# A minibinder against a Rhizobium UspA-like protein

The target is a universal stress UspA-like protein from Rhizobium.

Target sequence: MYRTIICGIGMGSRETAIRLLRRAAALLDHGGSIVVLHVVENIPHRHLVDLPEEFETTAMADAERKLVSLCRELGVPATVEVRIGVAASMLVSAAKERSADLILLSSHVPDITDYVISSIVEKVVRHAGCSVFIDRRPDQLQKDEALL

Starting binder: MKKEKLLAIYFKKTNTLIIYDEDGEKVGEFYNVSNVEKIIEHFGIVGTEDDETPDEEFVSKALEELKKKLEKL

Here is the predicted structure of the unmutated complex.
Amino acid sequence: MYRTIICGIGMGSRETAIRLLRRAAALLDHGGSIVVLHVVENIPHRHLVDLPEEFETTAMADAERKLVSLCRELGVPATVEVRIGVAASMLVSAAKERSADLILLSSHVPDITDYVISSIVEKVVRHAGCSVFIDRRPDQLQKDEALL
Amino acid sequence: MKKEKLLAIYFKKTNTLIIYDEDGEKVGEFYNVSNVEKIIEHFGIVGTEDDETPDEEFVSKALEELKKKLEKL
């Protein structure tokens, strides 16, 4: 089993997040650790949008709170981290910083084209230097469209 | 206790593990596998393949064998 798992989770599908977290827990070695990583796109043009200085910090804290709550609901002990940047780069960097031996991703994300997801997956597999698991299951229920 | 029974096929040449459900749909891919024997034991295994890509006939036969085992359980 794996000792340190990076679980890359987007905020767009609760069903996918649950499936990835359960997979991480099932693959975790006894006494291992899970890091849930969410990557927020860069916010370009913030100087063109009248946003308070605390807006990005509040949005990131809200995402962290939701993911912490989900991990508690599922009984999956995990550290939650939110980063701003390019998804593939942040996943690879986090894996190297944490000496992770596994990265978990999903190839099915609502509202994102298969082409974009395939590019992220390819870059992570190529550069991570550890094992990579790709969940290929689609979401089964459209009724569960709520964001995290 | 509650384990999903999946077909896991290990491709030695590419060090890749492909996971299928009982309907033959690909549900997961492992790249750069470590501790492959433990991972396979965790998911269940029907076969090991040396080629770089799945042979559709091999996969179909492996899925048929998995279905027979599940019916016995």

All structures and binding effects described here are computed, not measured.

## Strand 3 and the adjoining loop

The first variant changes the binder by Y31K, N32K and S34K. Predicted affinity holds steady, so the starting design remains the baseline for comparison. On strand 3, K31 keeps its backbone hydrogen bond to the target's V132 but loses tyrosine's contact with I134. In the loop, K32 exchanges a hydrogen bond to the target's C130 backbone for bonds at V125 and A128, while K34 stays peripheral. Gains and losses may cancel.

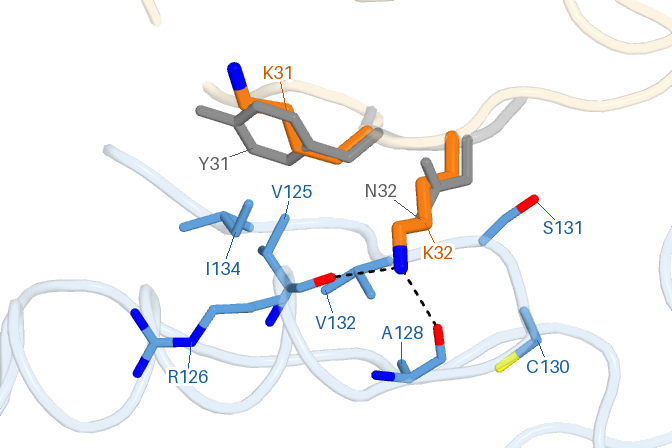
Y31K and N32K, old side chains in gray and new in orange, with target residues including V125, A128 and I134 in blue. Here and below, any dashes link polar atoms that lie close in one sampled model; some don't hold up in repeat predictions, and the text doesn't count them.

With G28K, S34W and H42E, computed binding goes down. K28 forms a salt bridge with the target's D139 but approaches the like charge of R23. W34 finds no lasting partner, and in helix 1, E42 loses histidine's contacts with target residues M1, A26 and L27. The binder also shifts position, making the causes hard to separate.

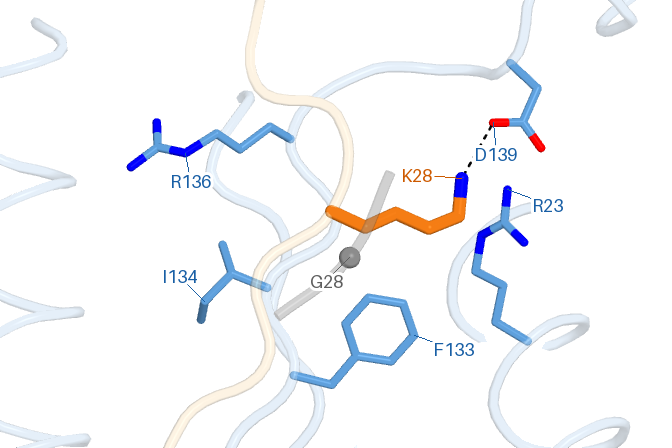
G28K with the target's R23, F133 and D139.

The combination G28A, E29Y and Y31N is predicted to diminish binding. A28 rests against the target's F133, but Y29 cannot keep glutamate's salt bridge to R136, and the short N31 no longer reaches I134. The backbone pairing survives, which suggests that the cost lies in the side chains.

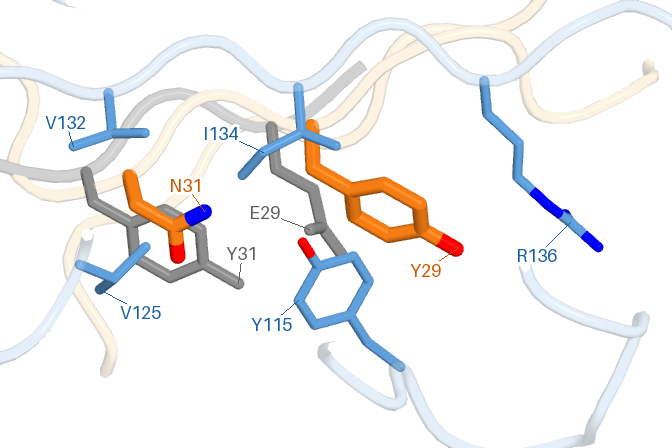
Y31N and E29Y with the target's V125, I134 and R136.

E4D, V27L and N32Q leave predicted affinity about the same and are not kept. The shorter D4 loses a salt bridge to the target's R137, while the binder's L27 adds a backbone hydrogen bond to that arginine. Q32 bonds to the target backbone at V125 in place of C130.

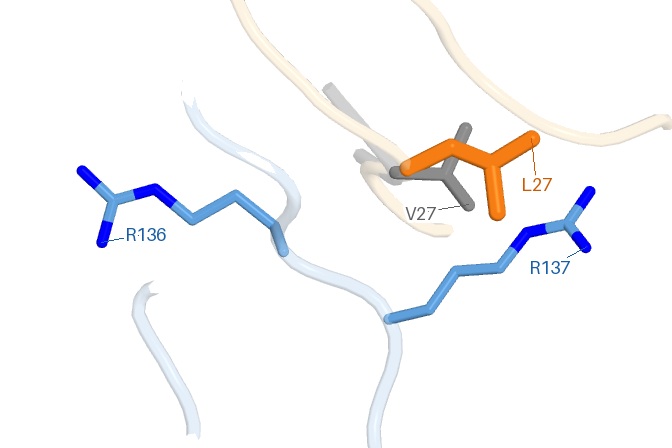
V27L with the target's R136 and R137.

V33L alone has a neutral predicted effect, and the baseline stays. Valine only grazes the target's S131, and leucine merely adds a glancing contact with Y2, so the extra carbon seems to bury little surface.

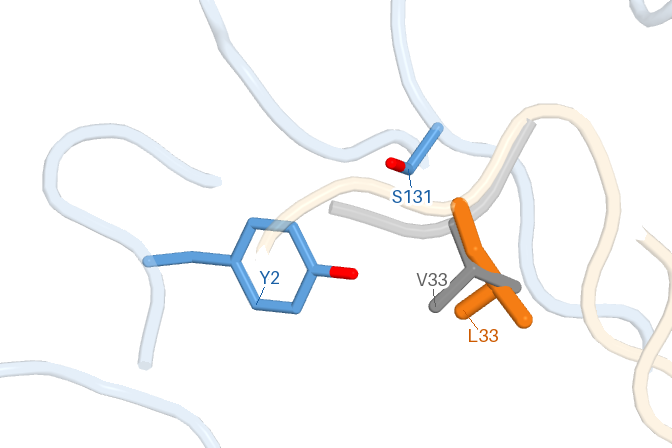
V33L with the target's Y2 and S131.

## The hydrophobic patch and helix 1

Together, E29L, F30Y and F43Y are predicted to destabilize the complex. L29 gives up the salt bridge to the target's R136. F30 sits among target residues Y2, L27, L102 and F133, whereas Y30 retains only L27 and F133, perhaps because its hydroxyl suits this oily patch poorly. Y43 gains a hydrogen bond to the target's R23, apparently too little to compensate.

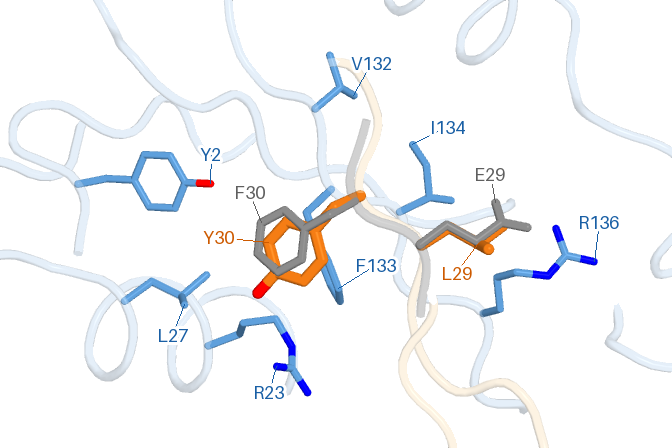
F30Y and E29L with the target's Y2, L27, F133 and R136.

Predicted affinity decreases with F30Y, I39K and H42D. Y30 now holds only the target's F133, K39 loosens isoleucine's contact with Y2, and D42 loses touch with the target. Each change brings polarity to a largely nonpolar surface, a plausible shared cause.

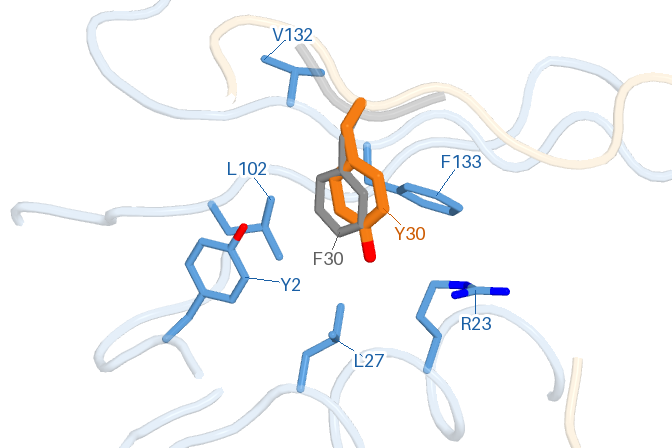
F30Y with the target's Y2, L27, L102 and F133.

N32K, F43Y and T48V make no appreciable difference to computed binding and are set aside. K32 hydrogen-bonds to the target backbone at V125, R126 and A128, where carbonyls at the end of a helix suit a positive side chain. Y43 again bonds to the target's R23, and V48 lies outside the interface. These added bonds bring no net predicted gain.

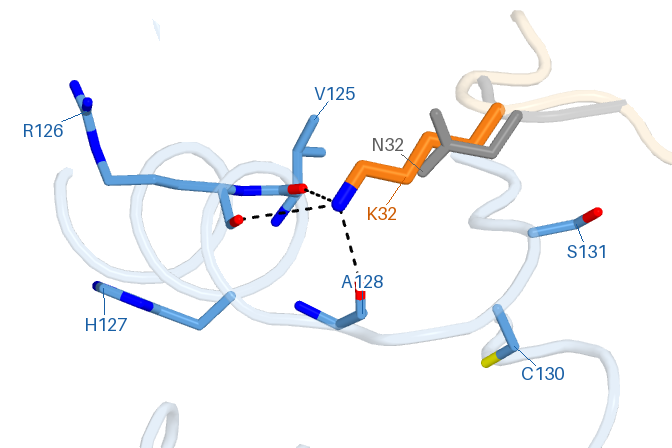
N32K with the target's V125, R126 and A128.

## Charged residues along the paired strands

The next variant, Y20F, Y31R and N32K, is predicted to boost binding and becomes the baseline. R31 keeps tyrosine's contacts with the target's V125 and I134 and adds a salt bridge to E122, though it also nears the positive R136. K32 again caps the target helix, and F20 makes no lasting target contact. Since N32K has also appeared in neutral variants, R31 is the likeliest contributor, although this variant does not isolate it.

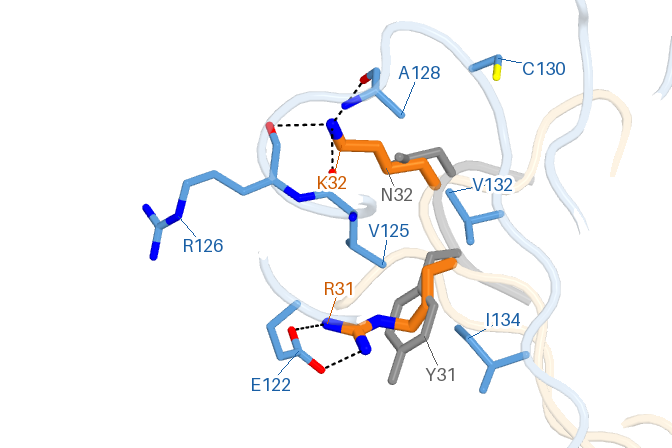
Y31R and N32K with the target's E122, V125, A128 and I134.

On this baseline, E29M has a negative predicted effect. Methionine preserves the backbone bond and side-chain contact with the target's I134 but loses both the salt bridge and the packing with R136. This single change points to the value of an acid here, which may also offset the binder's nearby K26 and R31.

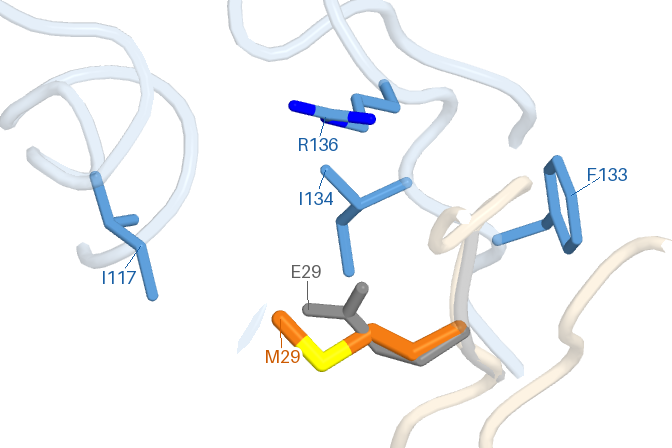
E29M with the target's I134 and R136.

Computed binding goes down with E4R, E29L and F43V. R4 loses the salt bridge that E4 makes with the target's R23 in this baseline. L29 touches the target's Y115 but abandons R136, and the small V43 no longer reaches the target's L27. The binder shifts as well, so the loss cannot be assigned to one change.

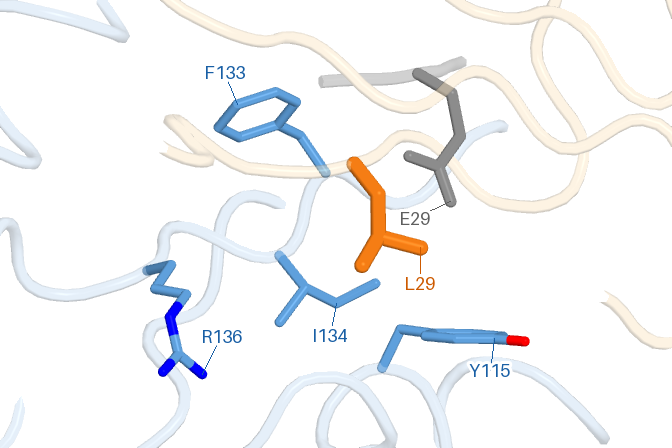
E29L with the target's Y115, I134 and R136.

E4S, K32E and S34E sharply decrease predicted affinity. No reliable binding arrangement emerges, so the explanation rests on the old contacts. Serine cannot reproduce E4's salt bridge, E32 would present a negative charge to the target carbonyls that accept lysine's hydrogen bonds, and E34 could disturb serine's bonds to the target's S131.

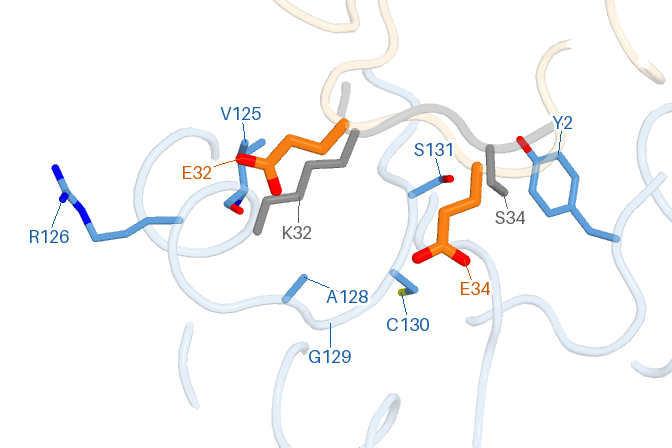
K32E and S34E, laid onto the baseline's pose, with the target's V125, R126, A128 and S131.

R31A by itself is predicted to destabilize the complex. Alanine keeps the backbone bond to the target's V132 and the contact with V125, but reaches neither E122 nor I134. Arginine therefore contributes, probably through both its charged tip and its long hydrocarbon stem.

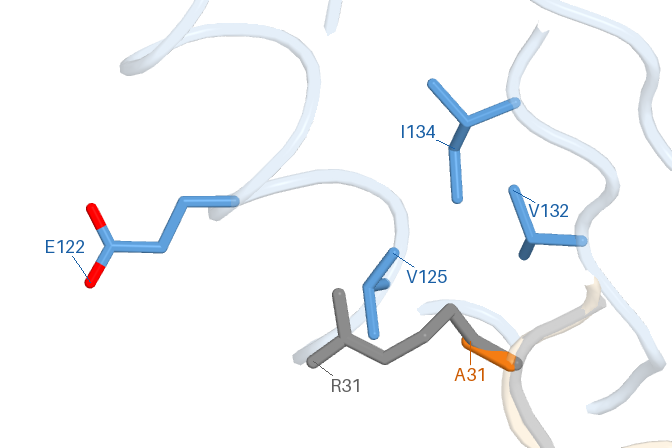
R31A with the target's E122, V125 and I134.

## The rim of the interface

With K26L, E56K and F58L, predicted affinity increases, and all three are carried into the baseline. The binder's L26 still lies against the target's R136, now without a like charge. In helix 2, K56 forms a salt bridge with the target's D111 and touches T113, where glutamate had no steady partner. L58 stays off the interface. Relieved repulsion and the new charge pair could each help.

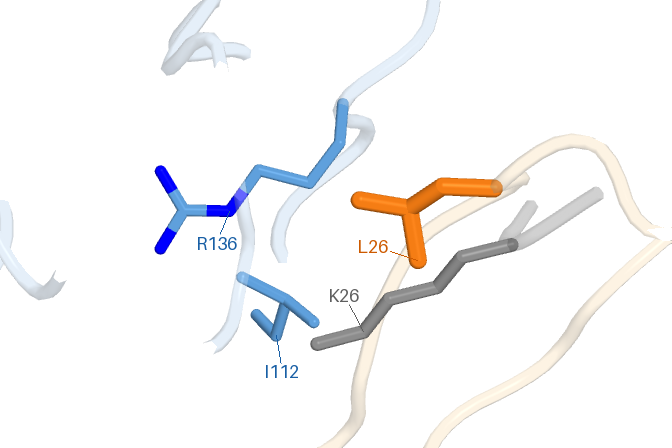
K26L with the target's I112 and R136.

T16K, E29Y and H42Y send computed binding down steeply. Y29 touches the target's V109 and Y115 but leaves I112 and R136, and the binder's R31 loses its salt bridge to the target's E122. K16 only brushes Y115, while Y42 retains the contact with the target's M1. The loss of both charge pairs may explain the size of the drop.

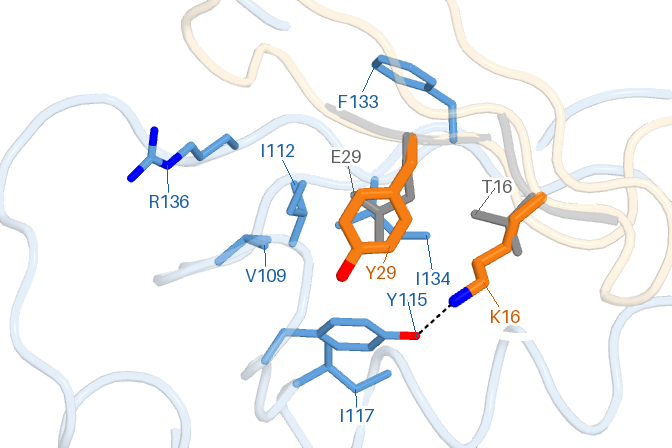
E29Y and T16K with the target's V109, Y115, I134 and R136.

G47S, in strand 4, is predicted to stabilize the complex and joins the baseline. Neither glycine nor serine makes lasting contact with the target, so the interface does not explain the result. Serine might steady the binder's own strand.

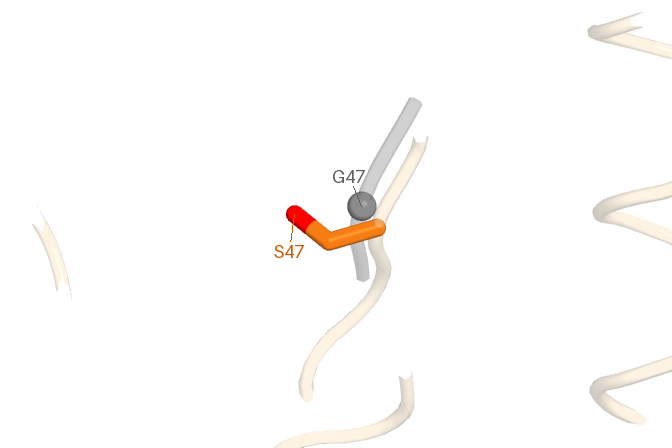
G47S, with no target residue near enough to be drawn.

For V33L, H42K and V59I, the predicted effect is negative. L33 remains peripheral, and I59 lies away from the target. K42 gains a hydrogen bond to the backbone of the target's A26, but its neighbor F43 loses contact with the target's M1, A26 and L27. As V33L was neutral earlier, disturbed helix 1 packing is a reasonable suspect.

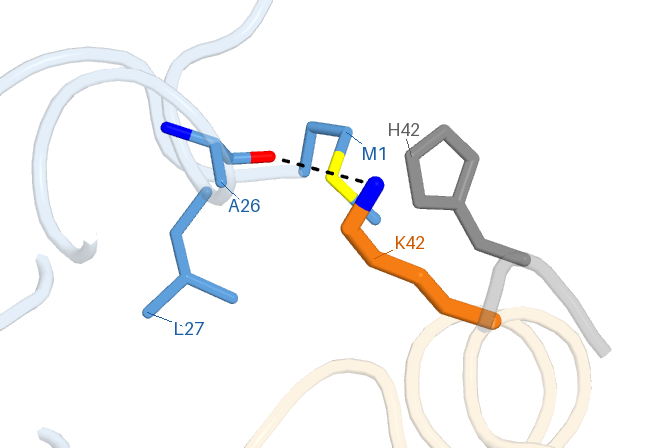
H42K with the target's M1, A26 and L27.

## What the target wants from a binder

The best design carries Y20F, K26L, Y31R, N32K, G47S, E56K and F58L. Its predicted binding is far stronger than that of the starting design, and its interface is modelled with confidence.

Final binder: MKKEKLLAIYFKKTNTLIIFDEDGELVGEFRKVSNVEKIIEHFGIVSTEDDETPDKELVSKALEELKKKLEKL

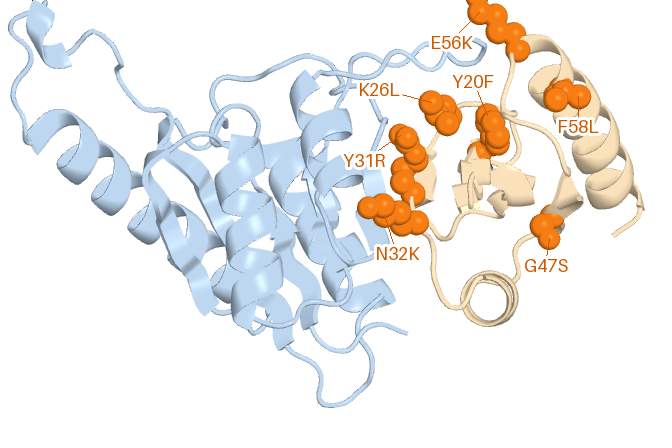
The final complex, with the target in pale blue, the binder in pale orange and side chains that differ from the start as orange spheres.

The predictions favor a binder strand whose positions 27, 29 and 31 pair through the backbone with the target's R136, I134 and V132. Along it, they favor glutamate at 29 for the target's R136, phenylalanine at 30 for the patch of Y2, L27, L102 and F133, and arginine at 31 for E122. In the following loop, K32 suits the target's helix-end carbonyls, though its separate benefit is unproven, and S34 hydrogen-bonds to the target's S131.

In helix 1, the favored designs keep I39, H42 and F43 against the target's Y2, M1, A26 and L27. At the rim, they have an uncharged residue at 26 beside the target's R136 and lysine at 56 near T113, changes that were tested only together. Serine at 47 helps predicted binding without touching the target.

The clearest things to avoid are removing the acid at 29 and truncating R31. With less certainty, because they came in combinations, the predictions also disfavor enlarging G28, tyrosine at 30, charged residues at 39 or 42, and acids at 32 and 34.